Shaping a nanobody against a charged helical surface

The site on this DUF2508 family protein from Eubacteriales poses a mixed chemical problem. Its helices set arginines and acidic side chains around a small hydrophobic patch, so a binder has to cover the patch without leaving nearby charges unpaired.

Target sequence: MMEHTDANKHVLKLSEEKQHEHLLDEIKEVSRLLACNRQWFELESNQDMIEACIYEDRALQARYRHLLDVAKQQGIAVPPFETYF

Starting nanobody: QVQLQESGGGLVQAGGSLRLSCAASGSISSIDEVTWYRQAPGKQREWVATMLNDGIILYASSVEGRFTLSRDNAKNTVYLQMNSLKPEDTAVYYCNLYRGSPEYWGQGTQVTVSS

Structure prediction before any mutation:
Amino acid sequence: MMEHTDANKHVLKLSEEKQHEHLLDEIKEVSRLLACNRQWFELESNQDMIEACIYEDRALQARYRHLLDVAKQQGIAVPPFETYF
Amino acid sequence: QVQLQESGGGLVQAGGSLRLSCAASGSISSIDEVTWYRQAPGKQREWVATMLNDGIILYASSVEGRFTLSRDNAKNTVYLQMNSLKPEDTAVYYCNLYRGSPEYWGQGTQVTVSS
Repeated sequence: MMEHTDANKHVLKLSEEKQHEHLLDEIKEVSRLLACNRQWFELESNQDMIEACIYEDRALQARYRHLLDVAKQQGIAVPPFETYF
Repeated sequence: QVQLQESGGGLVQAGGSLRLSCAASGSISSIDEVTWYRQAPGKQREWVATMLNDGIILYASSVEGRFTLSRDNAKNTVYLQMNSLKPEDTAVYYCNLYRGSPEYWGQGTQVTVSS
């Protein structure tokens, strides 16, 4: 992020393969965050923290759906374990 | 668009059972999350149970073992089966549906459990 320069904008057209790898990595990370948050939700007993878990779950679902839409537009196959939604 | 209609509330003696329904206009899909809340007079709204879109169901400790959440996709309806009811369960029960934004709320159904 902070490593990027204007020269990187000119030169770095990531290969189609590297762009696909980055997208799949992001999908995996959001799936992991969803699973982690649902585990915390299951353990939580404080009403305000339960509300936080519910809204975090919804935010992560929105990110996940967006990433899946991007993958579909690019013709990228997403492994079944990452298509819970 | 989704509209929710709750029903099934009423007056019941302690130890009795009720089944609440939350009927949705439109389809409930695999991305739908359904949450039941309840609110007794003079108290804050309390979480009761949630069905996540992958089928996992979570219950508040105060109702676990007594309440069962279920779904009938053919009827676009979610049910909250409430057994072994206690006076402490007396509240207005609200159904909340999340379908990827916005969330939808029902108007509530009154449950009154007499001692």

All structures and binding outcomes here come from computation, not experiment. Numbering runs sequentially along each chain, without an antibody scheme. Mutations are always in the nanobody, and the starting design is the current lead until something improves on it.

The first step combines I28→V, N53→L and Y98→W. I28 has no steady contact, N53 in CDR2 hydrogen-bonds to target R38 and Q61, and Y98 in CDR3 lies against target R58 and bonds to its backbone. The result is a predicted loss, with no reliable pose. Removing polar groups beside arginines may be the cost.

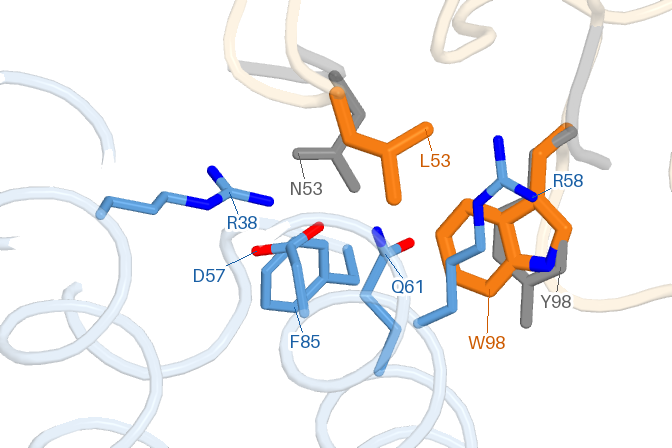
N53→L and Y98→W overlaid on the lead's pose near target R38, R58 and Q61, with old side chains gray, new ones orange and target residues blue. Dashes in these pictures mark polar contacts in a single prediction; a bond that most other predictions lack is treated as absent in the text.

Next come E33→Q, I56→R and G100→D. Only E33, in CDR1, has steady contacts: it pairs with target R38 and R58 and bonds to Q61, but sits near the like-charged D57. Predicted affinity rises, and this becomes the current lead. Q33 hydrogen-bonds to target D57, R58 and the I54 backbone, R56 forms a salt bridge with target E42, and D100 grazes target R65. The binder's D32 also engages target Q61 and R65. Relieved repulsion and new charge pairs probably share the credit.

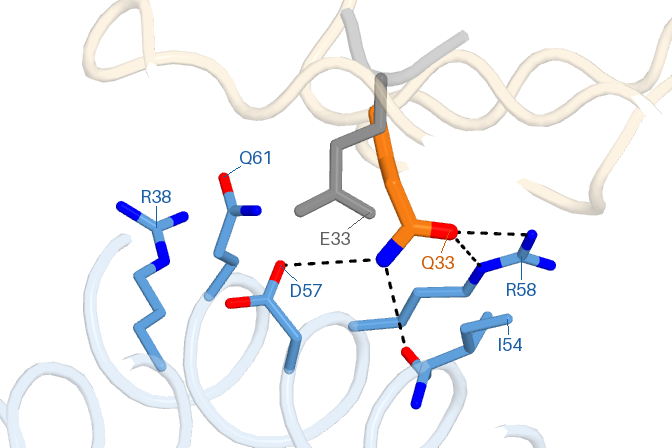
E33→Q among target R38, I54, D57, R58 and Q61.

T50→S, L58→D and Y98→F alter two CDR2 residues resting on target F41, with L58 also touching target E42, and remove the tyrosine hydroxyl. The modelled interaction gets much weaker, and no dependable pose emerges. Less cover for F41 and an acid beside E42 are plausible causes.

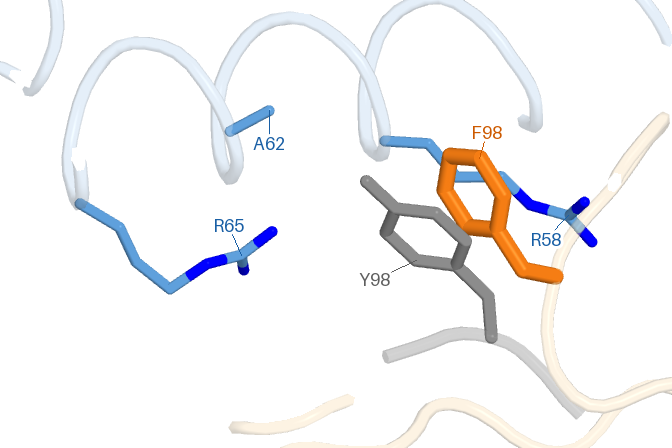
Y98→F on the lead's pose, near target R58, A62 and R65.

The following step makes T50→I, L52→H and E103→S. T50 contacts target F41, L52 leans on target R38, and E103 in CDR3 pairs with target R58 and bonds to Y55. The predicted loss is large, leaving the placement uncertain. Histidine may fit poorly beside the arginine, and isoleucine may crowd F41.

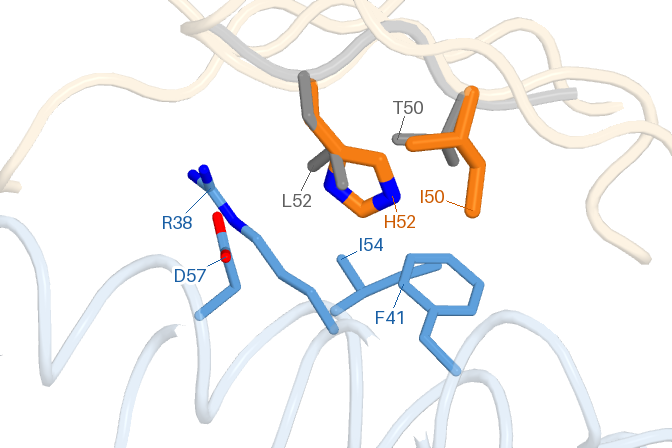
L52→H and T50→I on the lead's pose, near target R38, F41, I54 and D57.

N53→Y, Y98→D and D100→S replace the binder's links to target R38 and Q61, its ring against target R58, and its light touch on target R65. This variant is predicted to bind far more weakly and has no clear pose. Aspartate could complement an arginine, but probably cannot replace the ring's broad surface.

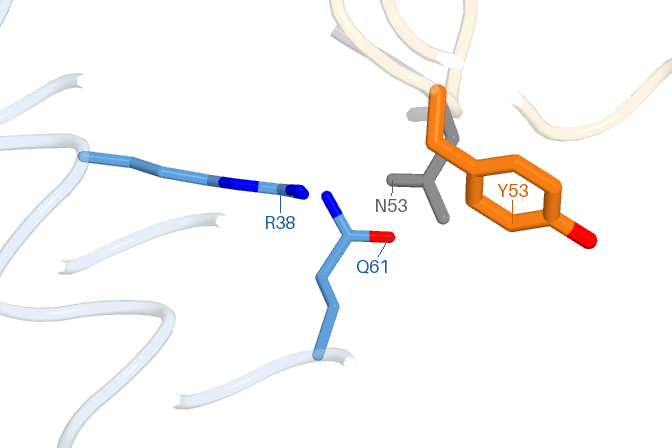
N53→Y on the lead's pose, beside target R38 and Q61.

With R56→N, Y98→G and R99→A, the changes fall on the bridge to target E42, the ring on target R58 and a residue without steady contacts. Predicted affinity falls. The nanobody shifts: N56 rests on target R38, G98 only brushes target I54, and A99 meets target Y55. The binder's D32 leaves target Q61 and R65 for R58. The new contacts apparently do not repay the lost bridge and ring.

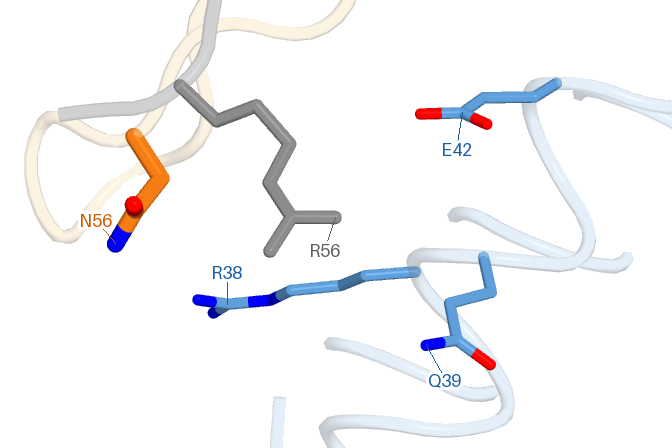
R56→N near target R38, Q39 and E42.

D54→G, L58→I and N96→I act on a salt bridge to target R38, packing on target F41 and E42, and a hydrogen bond to target R58. A large predicted loss follows, without a trustworthy pose. Two arginines lose polar partners together, which may explain it.

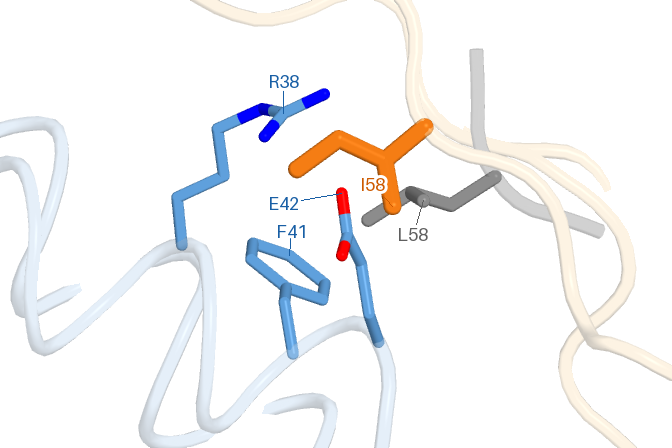
L58→I near target R38, F41 and E42.

Then come T50→N, on target F41, and Y98→R and E103→D, both at residues holding target R58. The modelled interaction weakens sharply and the pose is unresolved. An arginine facing another arginine is the likeliest culprit, though it is not tested alone.

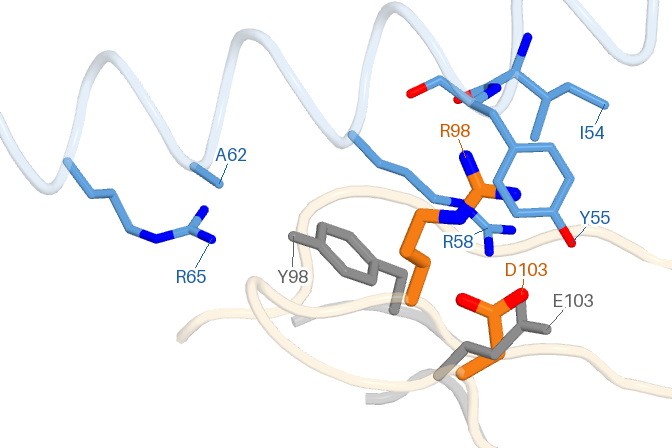
Y98→R and E103→D on the lead's pose, near target Y55, R58 and R65.

D32→R, L58→W and N96→W change the binder's partners for target Q61 and R65, for F41 and E42, and for R58, respectively. Predicted affinity drops steeply, with no settled pose. The charge reversal probably repels R65, and the tryptophans may not fit.

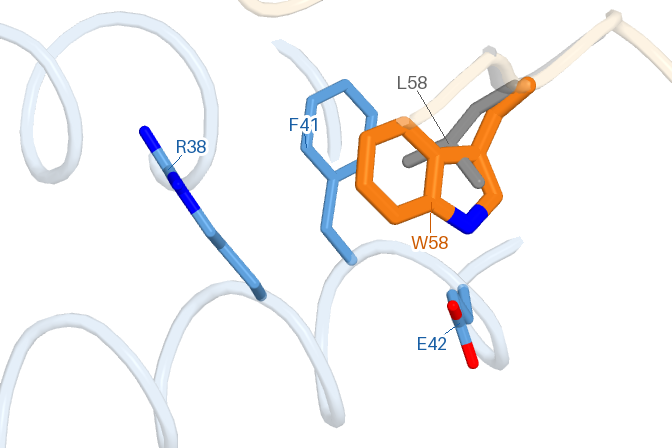
L58→W on the lead's pose, near target R38, F41 and E42.

Another step joins R56→L, at the bridge to target E42, with Y98→F and E103→K, at contacts with target R58. Binding is predicted to be much weaker, and no credible pose appears. Two salt bridges become impossible, and lysine likely repels R58.

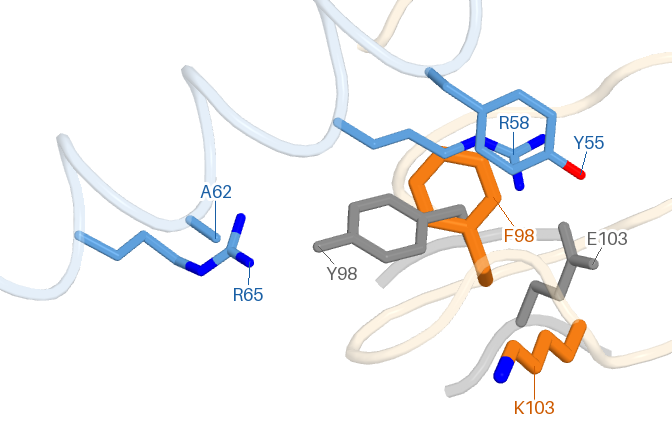
Y98→F and E103→K on the lead's pose, near target Y55, R58 and R65.

L58→F, D100→N and E103→L alter the leucine on target F41 and E42 and the acids near target R65 and R58. Here the predicted loss is large and the pose doubtful. Removing both negative charges may leave CDR3 poorly matched to those arginines.

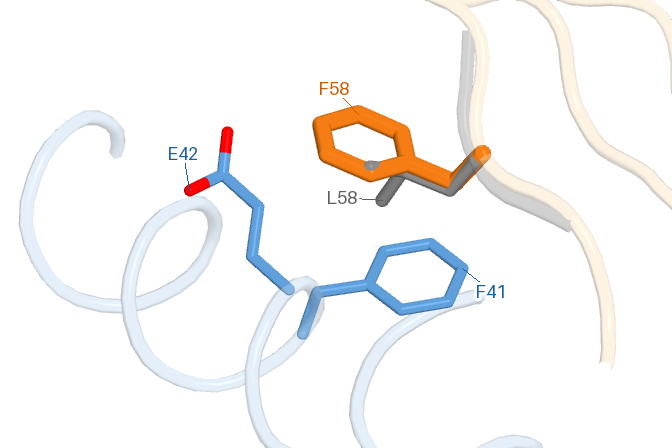
L58→F on the lead's pose, beside target F41 and E42.

L52→M, N53→P and L58→Q all lie in CDR2, where L52 touches target R38, N53 bonds to target R38 and Q61, and L58 covers target F41 and E42. The modelled interaction gets stronger, and all three enter the current lead. M52 spreads across target R38, F41, I54 and D57, while P53 rests on R38. Q58 packs against target F41 and I50 and hydrogen-bonds to the backbone of F41, E42 and E44. The binder's D32 loses its hold on target Q61 and R65. Flexible methionine seems to fill the patch better, and glutamine offers a hydrogen-bond donor that the other replacements at 58 lack or would present on a bulky ring. Evidently the N53 hydrogen bonds are dispensable in this combination.

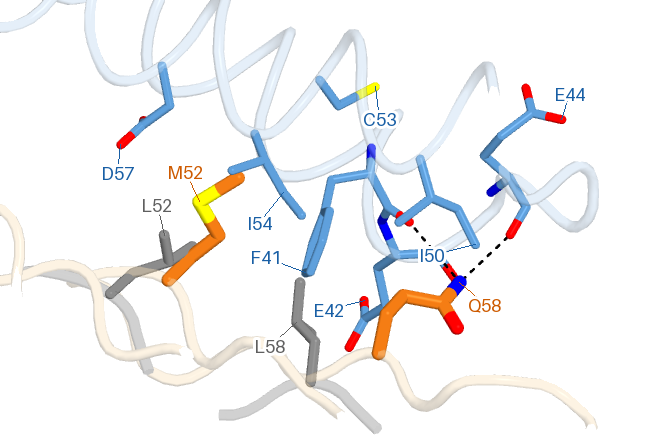
L58→Q and L52→M near target F41, E42, E44, I50, I54 and D57.

I31→N, P102→R and E103→D involve a CDR1 residue grazing target Q61, a proline without steady contacts, and the salt bridge to target R58. They bring a predicted gain and are carried forward. N31 makes a backbone hydrogen bond to target Q61, and the binder's S101 bonds to target R65. However, R102 finds no steady partner, D103 hardly reaches target R58, and N96 and Y98 lose their hydrogen bonds to it. The contacts do not fully explain the gain. Since E103→D also appeared in a large predicted loss, its companions evidently matter.

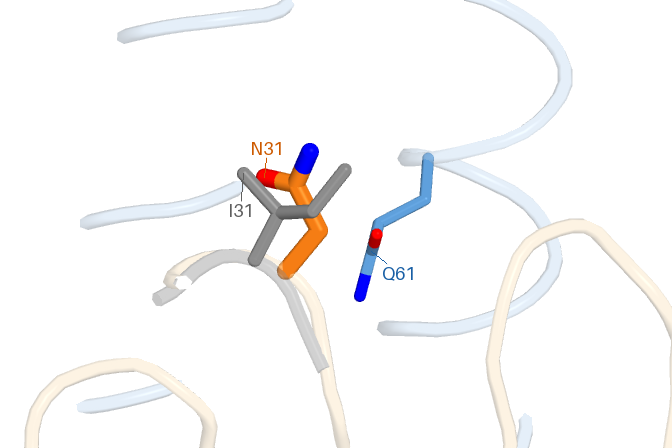
I31→N beside target Q61.

Q33→F, R56→Y and D100→E come next. In the current lead, Q33 bonds to target I54, D57 and R58, R56 lies along target R38, Q39 and F41 while pairing with E42, and D100 now bridges to target R65. Predicted affinity falls a long way, with no convincing pose. The rings probably cannot reproduce those polar contacts.

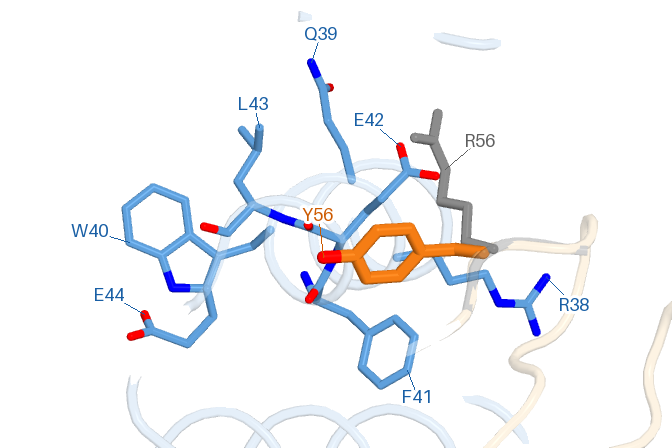
R56→Y on the lead's pose, near target R38, Q39, F41 and E42.

R56→L, I57→Y and D103→W replace that same arginine and two residues that only skim the target, I57 at F41 and E42 and D103 at R58. The variant is predicted to bind much more weakly and cannot be placed reliably. Losing the E42 bridge may again contribute, along with added bulk.

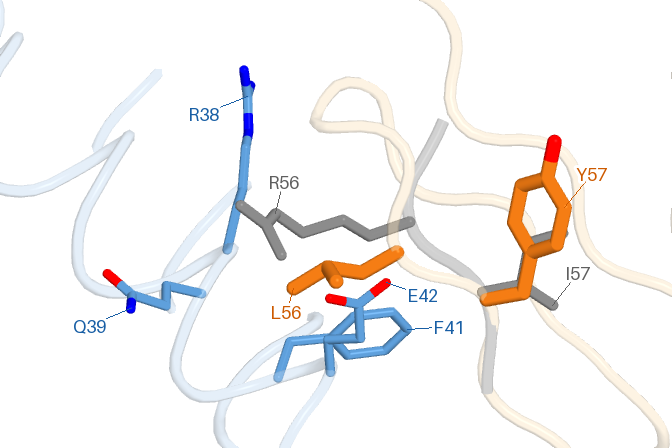
R56→L and I57→Y on the lead's pose, near target R38, Q39, F41 and E42.

D54→Y, Y98→S and D100→E change residues packed against target R38 and R58 and the salt bridge to target R65. The outcome is a large predicted loss. Y54 makes only glancing contact with target R38 and E82, and the binder's M52 slips off R38 while gaining target C53. S98 still touches target R58, but E100 keeps only a backbone hydrogen bond to R65. Looser packing and the missing bridge are likely reasons.

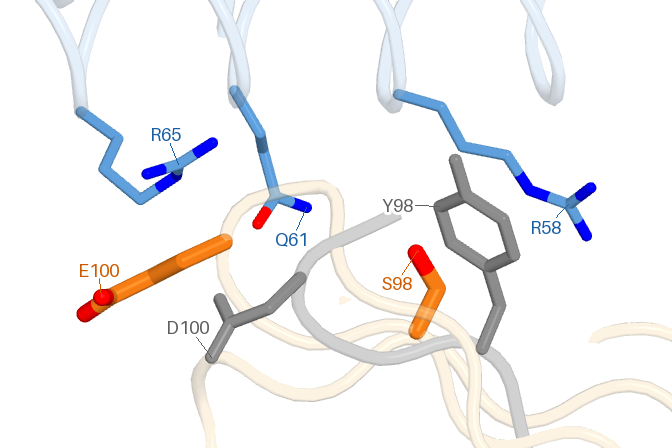
D100→E and Y98→S near target R58, Q61 and R65.

The best design overall carries I31→N, E33→Q, L52→M, N53→P, I56→R, L58→Q, G100→D, P102→R and E103→D. It is predicted to bind far more tightly than the start, with a confidently modelled interface.

Final nanobody: QVQLQESGGGLVQAGGSLRLSCAASGSISSNDQVTWYRQAPGKQREWVATMMPDGRIQYASSVEGRFTLSRDNAKNTVYLQMNSLKPEDTAVYYCNLYRDSRDYWGQGTQVTVSS

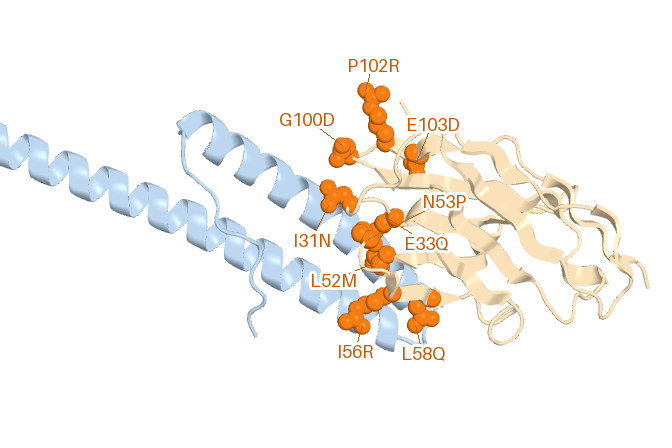
The final complex, target pale blue and nanobody pale orange, with side chains that differ from the start as orange spheres.

Because the mutations come in groups, the preferences at single positions are inferences. Over the target's hydrophobic patch of F41, I50 and I54, the predictions favor the binder's framework W47, a compact threonine at 50 and a flexible methionine at 52, with P53 and D54 against target R38. Around it they favor well-placed polar groups: a neutral glutamine at 33 between target D57 and R58, an arginine at 56 for target E42, and a glutamine at 58 for the neighboring target backbone. N31 meets target Q61, while D100 and S101 hold target R65. Tyrosine suits position 98 against target R58, since every variant replacing it brings a predicted loss.

The predictions argue against positive charges facing target R58 or R65, acids beside target D57 or E42, and new bulky rings at 33, 53, 54, 56 or 58. Side-chain length seems to matter as well as charge, since the longer glutamate at 100 loses the salt bridge that aspartate makes.